# Designing a minibinder against a DUF721 protein

The target is a DUF721 domain-containing protein from Coxiellaceae.

Target sequence: MQTHDPKSIKQCFQSRSLRLIVQQVRKILAIEKCLNQILPTEIISHYRIVNISQKTLILQLENSALATRVYYLIPHLLEQFTKQKLIGIQKVQCKVCPDFHRVKI

Starting binder sequence: SNEGDRIRFIELLAILLAKFIKKELEEQGESLSDFDSPELKEFIRQIVRALIKDNNFHRFIKNEDRFIEKLIGYMREELSQ

All structures and binding outcomes described here come from computation, and none has been measured.

## The first and second helices

The first variant changes binder Arg8 to His and Phe43 to His, and it is a poorer predicted binder than the starting design. Originally, Arg8 in helix 1 lies against target Leu29 and forms a salt bridge with target Glu32, while Phe43 in helix 2 meets target Phe13. With the histidines, the binder has no reliable placement, and either mutation could be responsible. The starting design remains the template, the best design so far, on which each new variant is built.

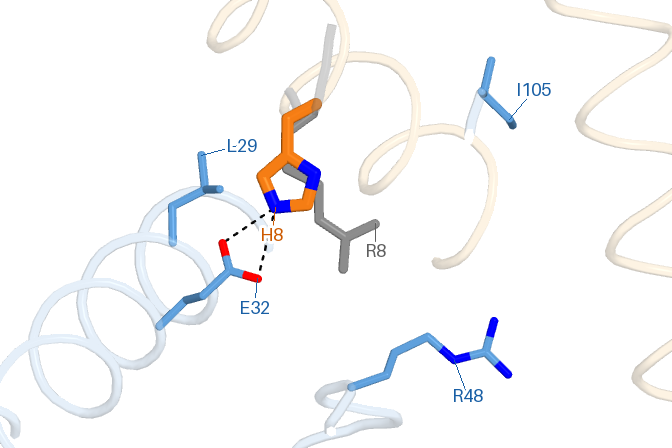
Binder Arg8 to His near target Leu29 and Glu32, with the old side chain in gray, the new one in orange and target residues in blue. Here and below, any dashes link polar atoms that lie close in one sampled model; a bond that most other predictions lack is treated as absent in the text.

Mutating binder Ile15 to Lys also gives a poorer predicted binder. This helix 1 isoleucine has no consistent target contact, yet with lysine the bound arrangement becomes uncertain. No lost contact explains the result, and Ile15 stays.

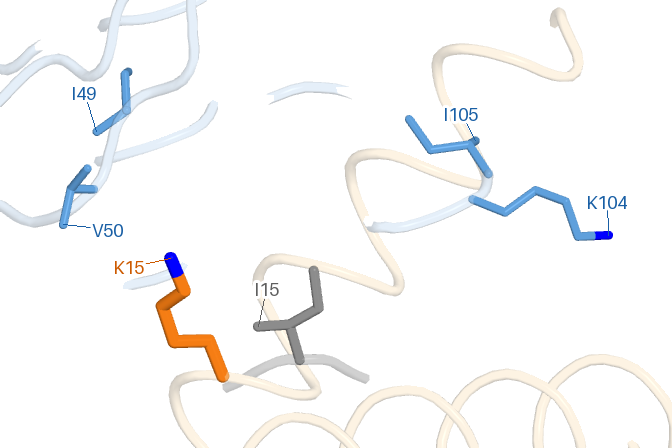
Binder Ile15 to Lys, with target Ile49, Val50, Lys104 and Ile105.

With Glu11 changed to Arg in helix 1, the design is a poorer predicted binder. The glutamate only grazes target Lys104, and the arginine variant cannot be placed with confidence. A positive charge near that lysine may be unfavorable, although so faint a contact is weak evidence.

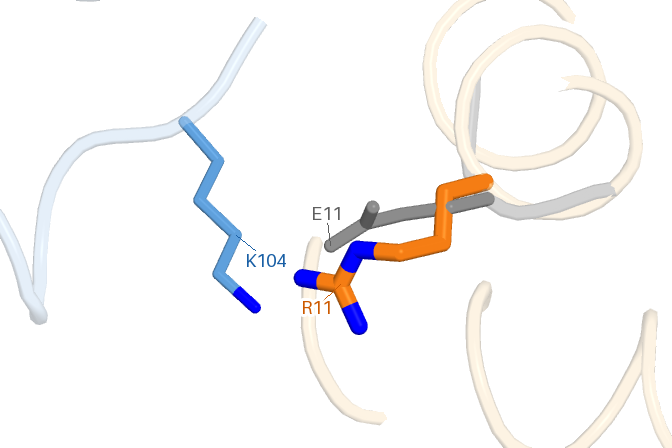
Binder Glu11 to Arg near target Lys104, with the variant laid onto the template's pose.

Changing binder Glu24 to Lys together with Asp54 to Glu produces a better predicted binder. The binder shifts on the target, and position 24 in helix 1 trades target Cys12 for target Phe13, whose ring may suit the long hydrocarbon stem of lysine. Position 54 in helix 2 has no stable contact before or after. The two effects cannot be separated, and both mutations enter the template.

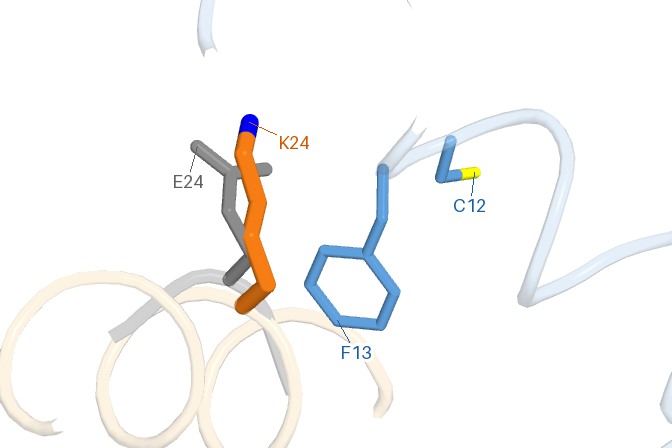
Binder Glu24 to Lys, with target Cys12 and Phe13.

## The third helix and the target's tail

Binder Glu77 to Arg leaves predicted binding about the same. The glutamate in helix 3 has no lasting partner on the target, whereas arginine reaches target Val103, and binder Leu25 picks up target Ile9. Added contacts need not improve a design, and the template keeps Glu77.

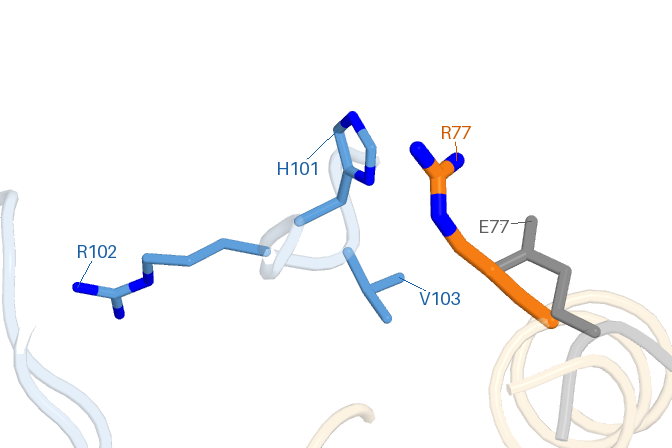
Binder Glu77 to Arg near target His101, Arg102 and Val103, with the old binder laid onto the new pose.

## The first helix against the target's helical face

The variant carrying Arg8 to Gln is a much poorer predicted binder. Neutral glutamine cannot reproduce the arginine's salt bridge to target Glu32, and it offers less hydrocarbon to target Leu29. No dependable complex emerges, so the importance of each difference is unclear.

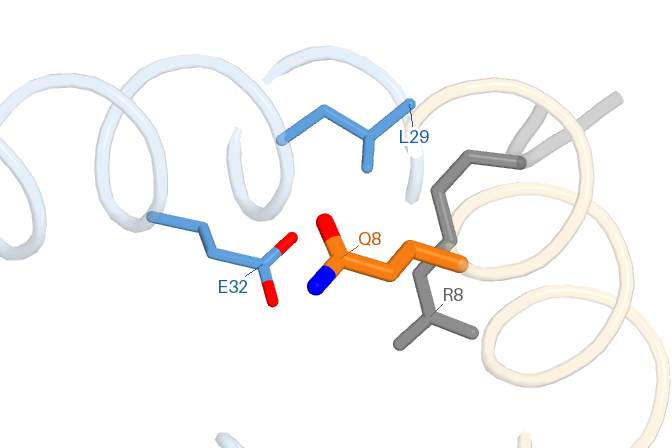
Binder Arg8 to Gln, with target Leu29 and Glu32.

Pairing Arg8 to Lys with Ile21 to Tyr, both in helix 1, likewise makes a much poorer predicted binder. Lysine preserves the charge facing target Glu32, while tyrosine adds bulk where isoleucine just brushes target Phe13. The variant has no well-defined position on the target, and the pair does not reveal what each mutation costs.

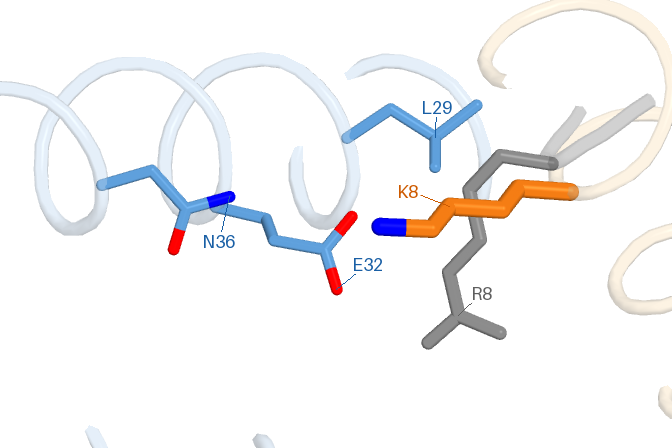
Binder Arg8 to Lys, with target Leu29, Glu32 and Asn36.

Binder Arg8 to Pro yields a far poorer predicted binder, again without a trustworthy placement. Proline removes the long, charged side chain that meets target Leu29 and Glu32. It also lacks a backbone amide hydrogen and may distort helix 1. The template retains Arg8.

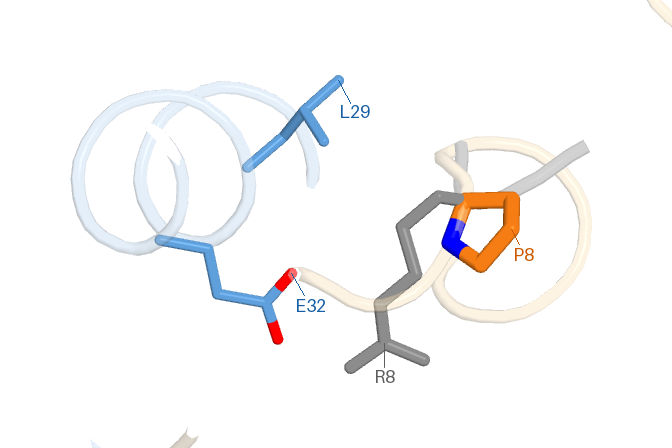
Binder Arg8 to Pro near target Leu29 and Glu32, with the variant laid onto the template's pose.

When Leu13 is mutated to Trp, the design becomes a much poorer predicted binder. This helix 1 leucine rests on target Val25, whereas the tryptophan variant finds no convincing fit. The large indole ring probably crowds a site suited to a smaller aliphatic group, and Leu13 stays.

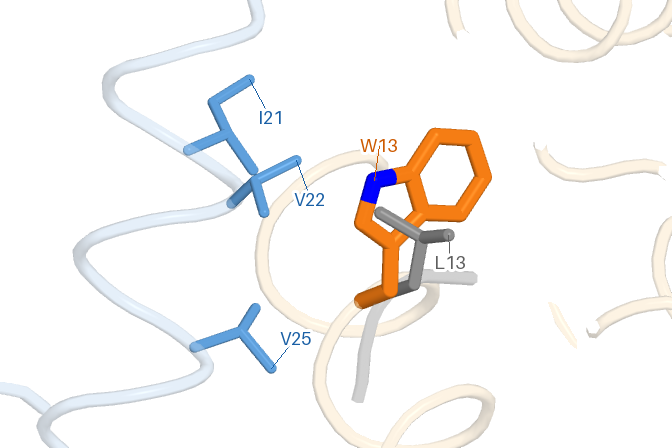
Binder Leu13 to Trp, with target Ile21, Val22 and Val25.

One turn along the helix, Leu16 to His gives a much better predicted binder. Leucine contacts target Gln24 and Val25, while histidine contacts target Val25 and Ile28. Its flat, partly polar ring may fit this surface better, but the changes spread widely. Binder Glu54 gains target Ser15, binder Leu79 gains target Ile105, and binder Ser80 forms a hydrogen bond to target Gln60. Meanwhile, binder Leu12 and Leu17 lose target Val25 and Ile21, respectively. The benefit may come from this broader readjustment, and His16 joins the template.

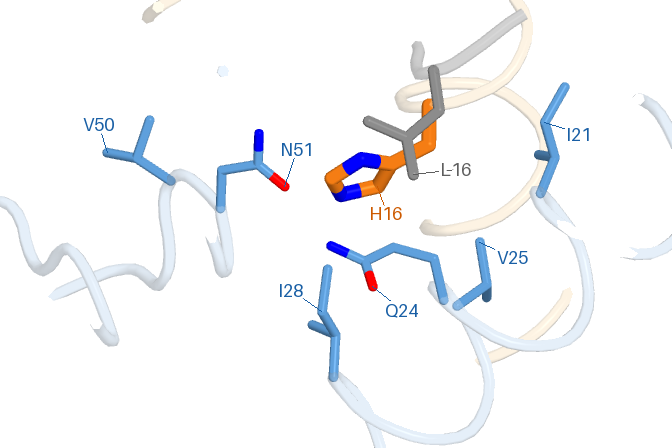
Binder Leu16 to His, with target residues including Gln24, Val25 and Ile28.

## The target's tail and the charged edge

Mutating Glu78 to Leu in helix 3 makes a better predicted binder. Glutamate only skims target Arg102 and Val103, but leucine settles against target Ile105, plausibly burying nonpolar surface. Binder Glu77 gains a hydrogen bond to the backbone of target Lys104, and binder Gln28 and Gln81 reach target Cys12 and Val103, respectively. The recently gained contacts of binder Leu79 and Ser80 disappear. Leu78 is carried forward.

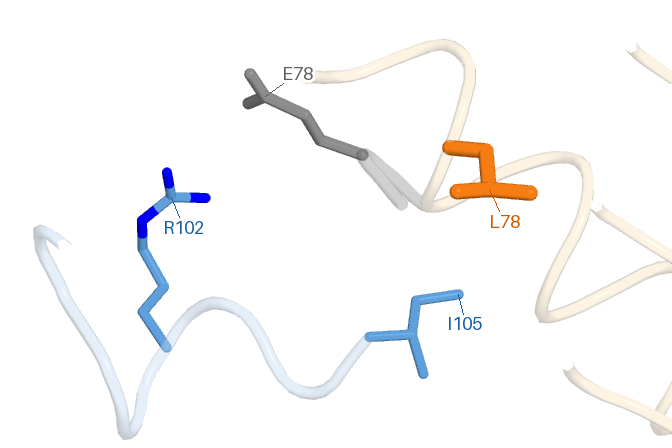
Binder Glu78 to Leu, with target Arg102 and Ile105.

A variant combining Asp5 to Gln and Ile15 to Val in helix 1 is a much poorer predicted binder. In the template, Asp5 forms a salt bridge with target Lys33, and Ile15 now sits against target Ile105. Glutamine makes only glancing contact with target Leu29 and Lys33, and the shorter valine scarcely reaches target Lys104. Other contacts rearrange too. Losing the charge pair, the nonpolar contact or both could explain the decline, and neither mutation is kept.

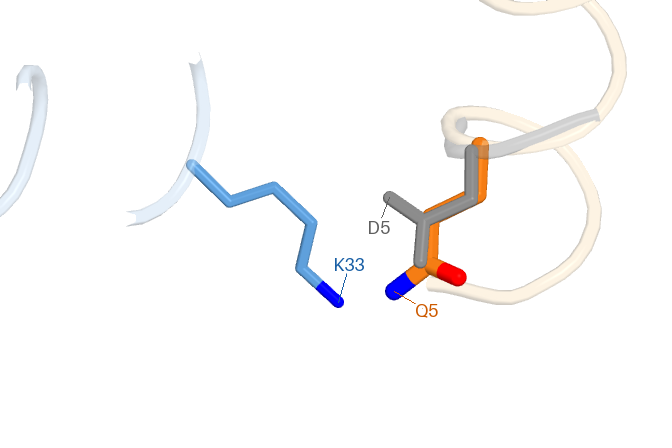
Binder Asp5 to Gln, with target Lys33.

Binder Arg8 to Lys, this time alone, gives a much poorer predicted binder. Lysine retains both the contact with target Leu29 and the salt bridge to target Glu32. Elsewhere, binder Leu12 moves from target Ile28 to Val25, binder Leu13 loses target Val25, and binder Gln81 loses target Val103. Charge alone thus seems insufficient. Arginine's reach and broad guanidinium group may help position the helix, an inference consistent with every replacement tried here.

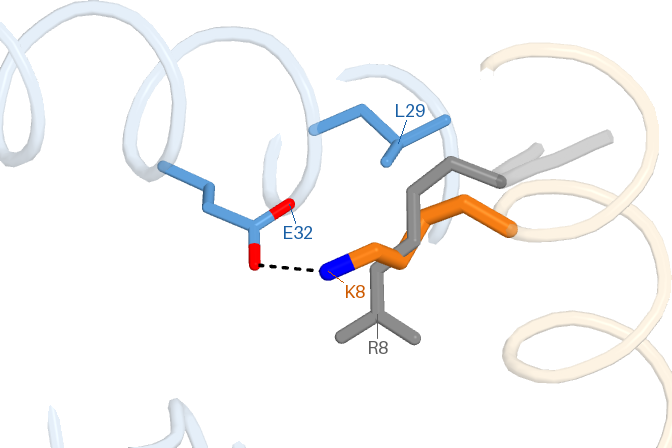
Binder Arg8 to Lys, with target Leu29 and Glu32.

## The face of the second helix

Changing binder Ile47 to Asn results in a far poorer predicted binder. Both side chains touch target Phe13, but a polar amide is probably a less suitable neighbor for that ring. Binder Phe20 and Lys24 also lose their hold on it, and new contacts with target Cys12 and Ile105 apparently do not compensate. Ile47 stays.

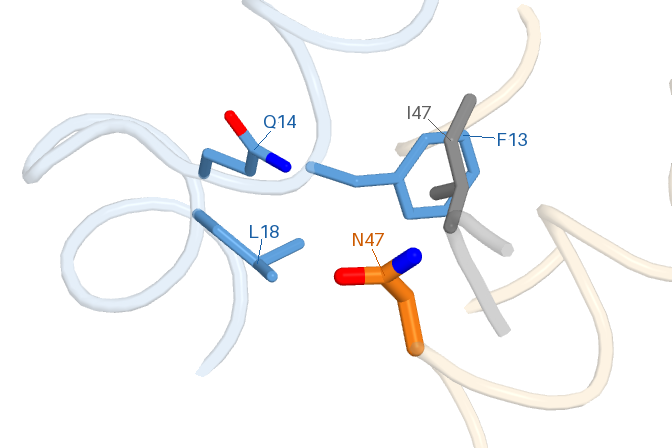
Binder Ile47 to Asn, with target Phe13, Gln14 and Leu18.

With Glu54 mutated to Gln, the design is a much poorer predicted binder. In the current template, Glu54 hydrogen-bonds to target Ser15 and forms a salt bridge with target Arg19. Glutamine holds neither partner despite its similar size, which suggests that the negative charge secures this spot. The template keeps Glu54.

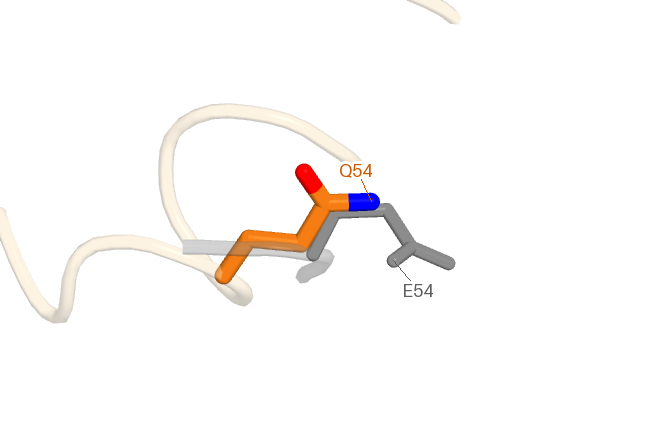
Binder Glu54 to Gln, with the old binder laid onto the new pose.

Next door, Asn55 to Arg produces a much poorer predicted binder. Asparagine lies against target Val22, whereas arginine only brushes target Arg26 and Ala30. The binder shifts, and its Phe9 and Lys24 lose target Arg26 and Phe13, respectively. A long, positive side chain may be hard to accommodate beside a target arginine, and the mutation is dropped.

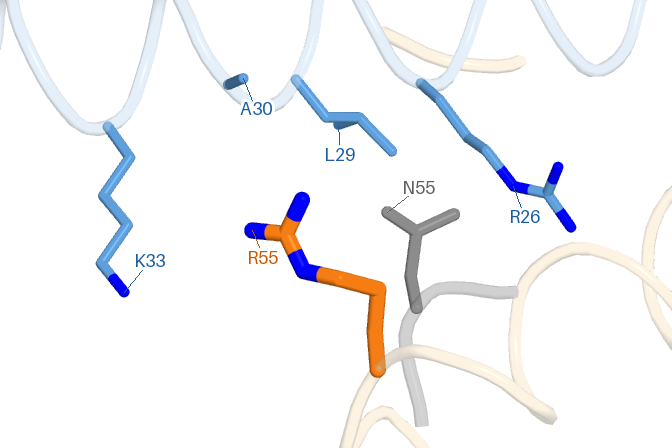
Binder Asn55 to Arg near target Arg26, Leu29, Ala30 and Lys33, with the old binder laid onto the new pose.

Together, Leu51 to Trp and Glu54 to Leu make a poorer predicted binder. Tryptophan keeps the contact with target Leu18 and adds target Phe13 and Val22, while binder Phe20 and Asn55 lose those two partners, respectively. Leucine at binder position 54 gives up the links to target Ser15 and Arg19. That loss is a plausible cause, given the glutamine variant, but the tryptophan's own effect is unresolved. The template is unchanged.

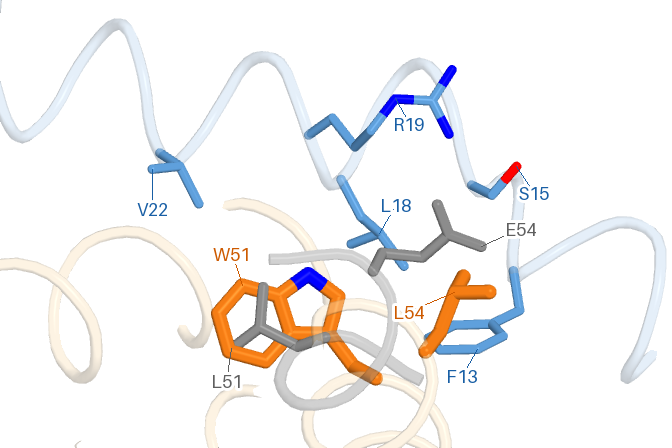
Binder Leu51 to Trp and Glu54 to Leu, with target Phe13, Ser15, Leu18, Arg19 and Val22.

## The interface as a whole

The best design carries Leu16 to His, Glu24 to Lys, Asp54 to Glu and Glu78 to Leu. It is a much better predicted binder than the starting design, and its interface is modelled with confidence.

Final binder sequence: SNEGDRIRFIELLAIHLAKFIKKKLEEQGESLSDFDSPELKEFIRQIVRALIKENNFHRFIKNEDRFIEKLIGYMRELLSQ

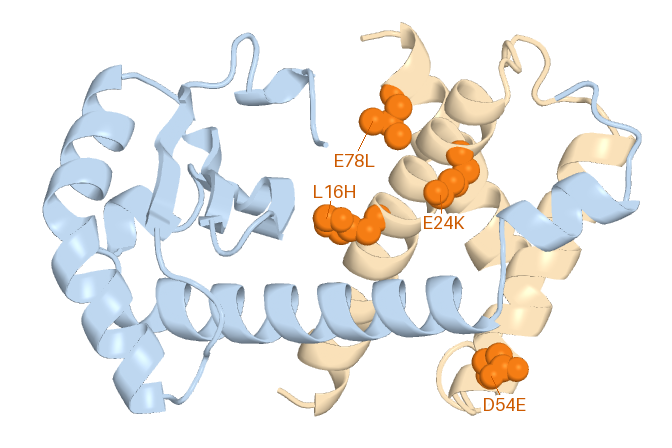
The final complex, with the target in pale blue, the binder in pale orange and side chains that differ from the start as orange spheres.

The predictions favor a largely nonpolar interface bordered by matched charges. Binder Phe9, Leu12, Leu13 and His16 cover target Val25, Ile28 and Leu29, with histidine preferred to leucine at position 16. Hydrophobic binder residues Phe20, Ile21, Phe43 and Ile47 surround target Phe13, joined by Lys24. Binder Ile15, Tyr74 and Leu78 gather around target Ile105, with leucine preferred to glutamate at position 78.

At the edges, the predictions favor arginine at binder position 8, facing target Glu32, and glutamate at binder position 54, facing target Ser15 and Arg19. Aspartate at binder position 5 complements target Lys33, although its contribution is not isolated. The binder changes to avoid are replacing Arg8, even with lysine, neutralizing Glu54, and placing tryptophan at position 13, asparagine at 47, lysine at 15 or arginine at 11 or 55.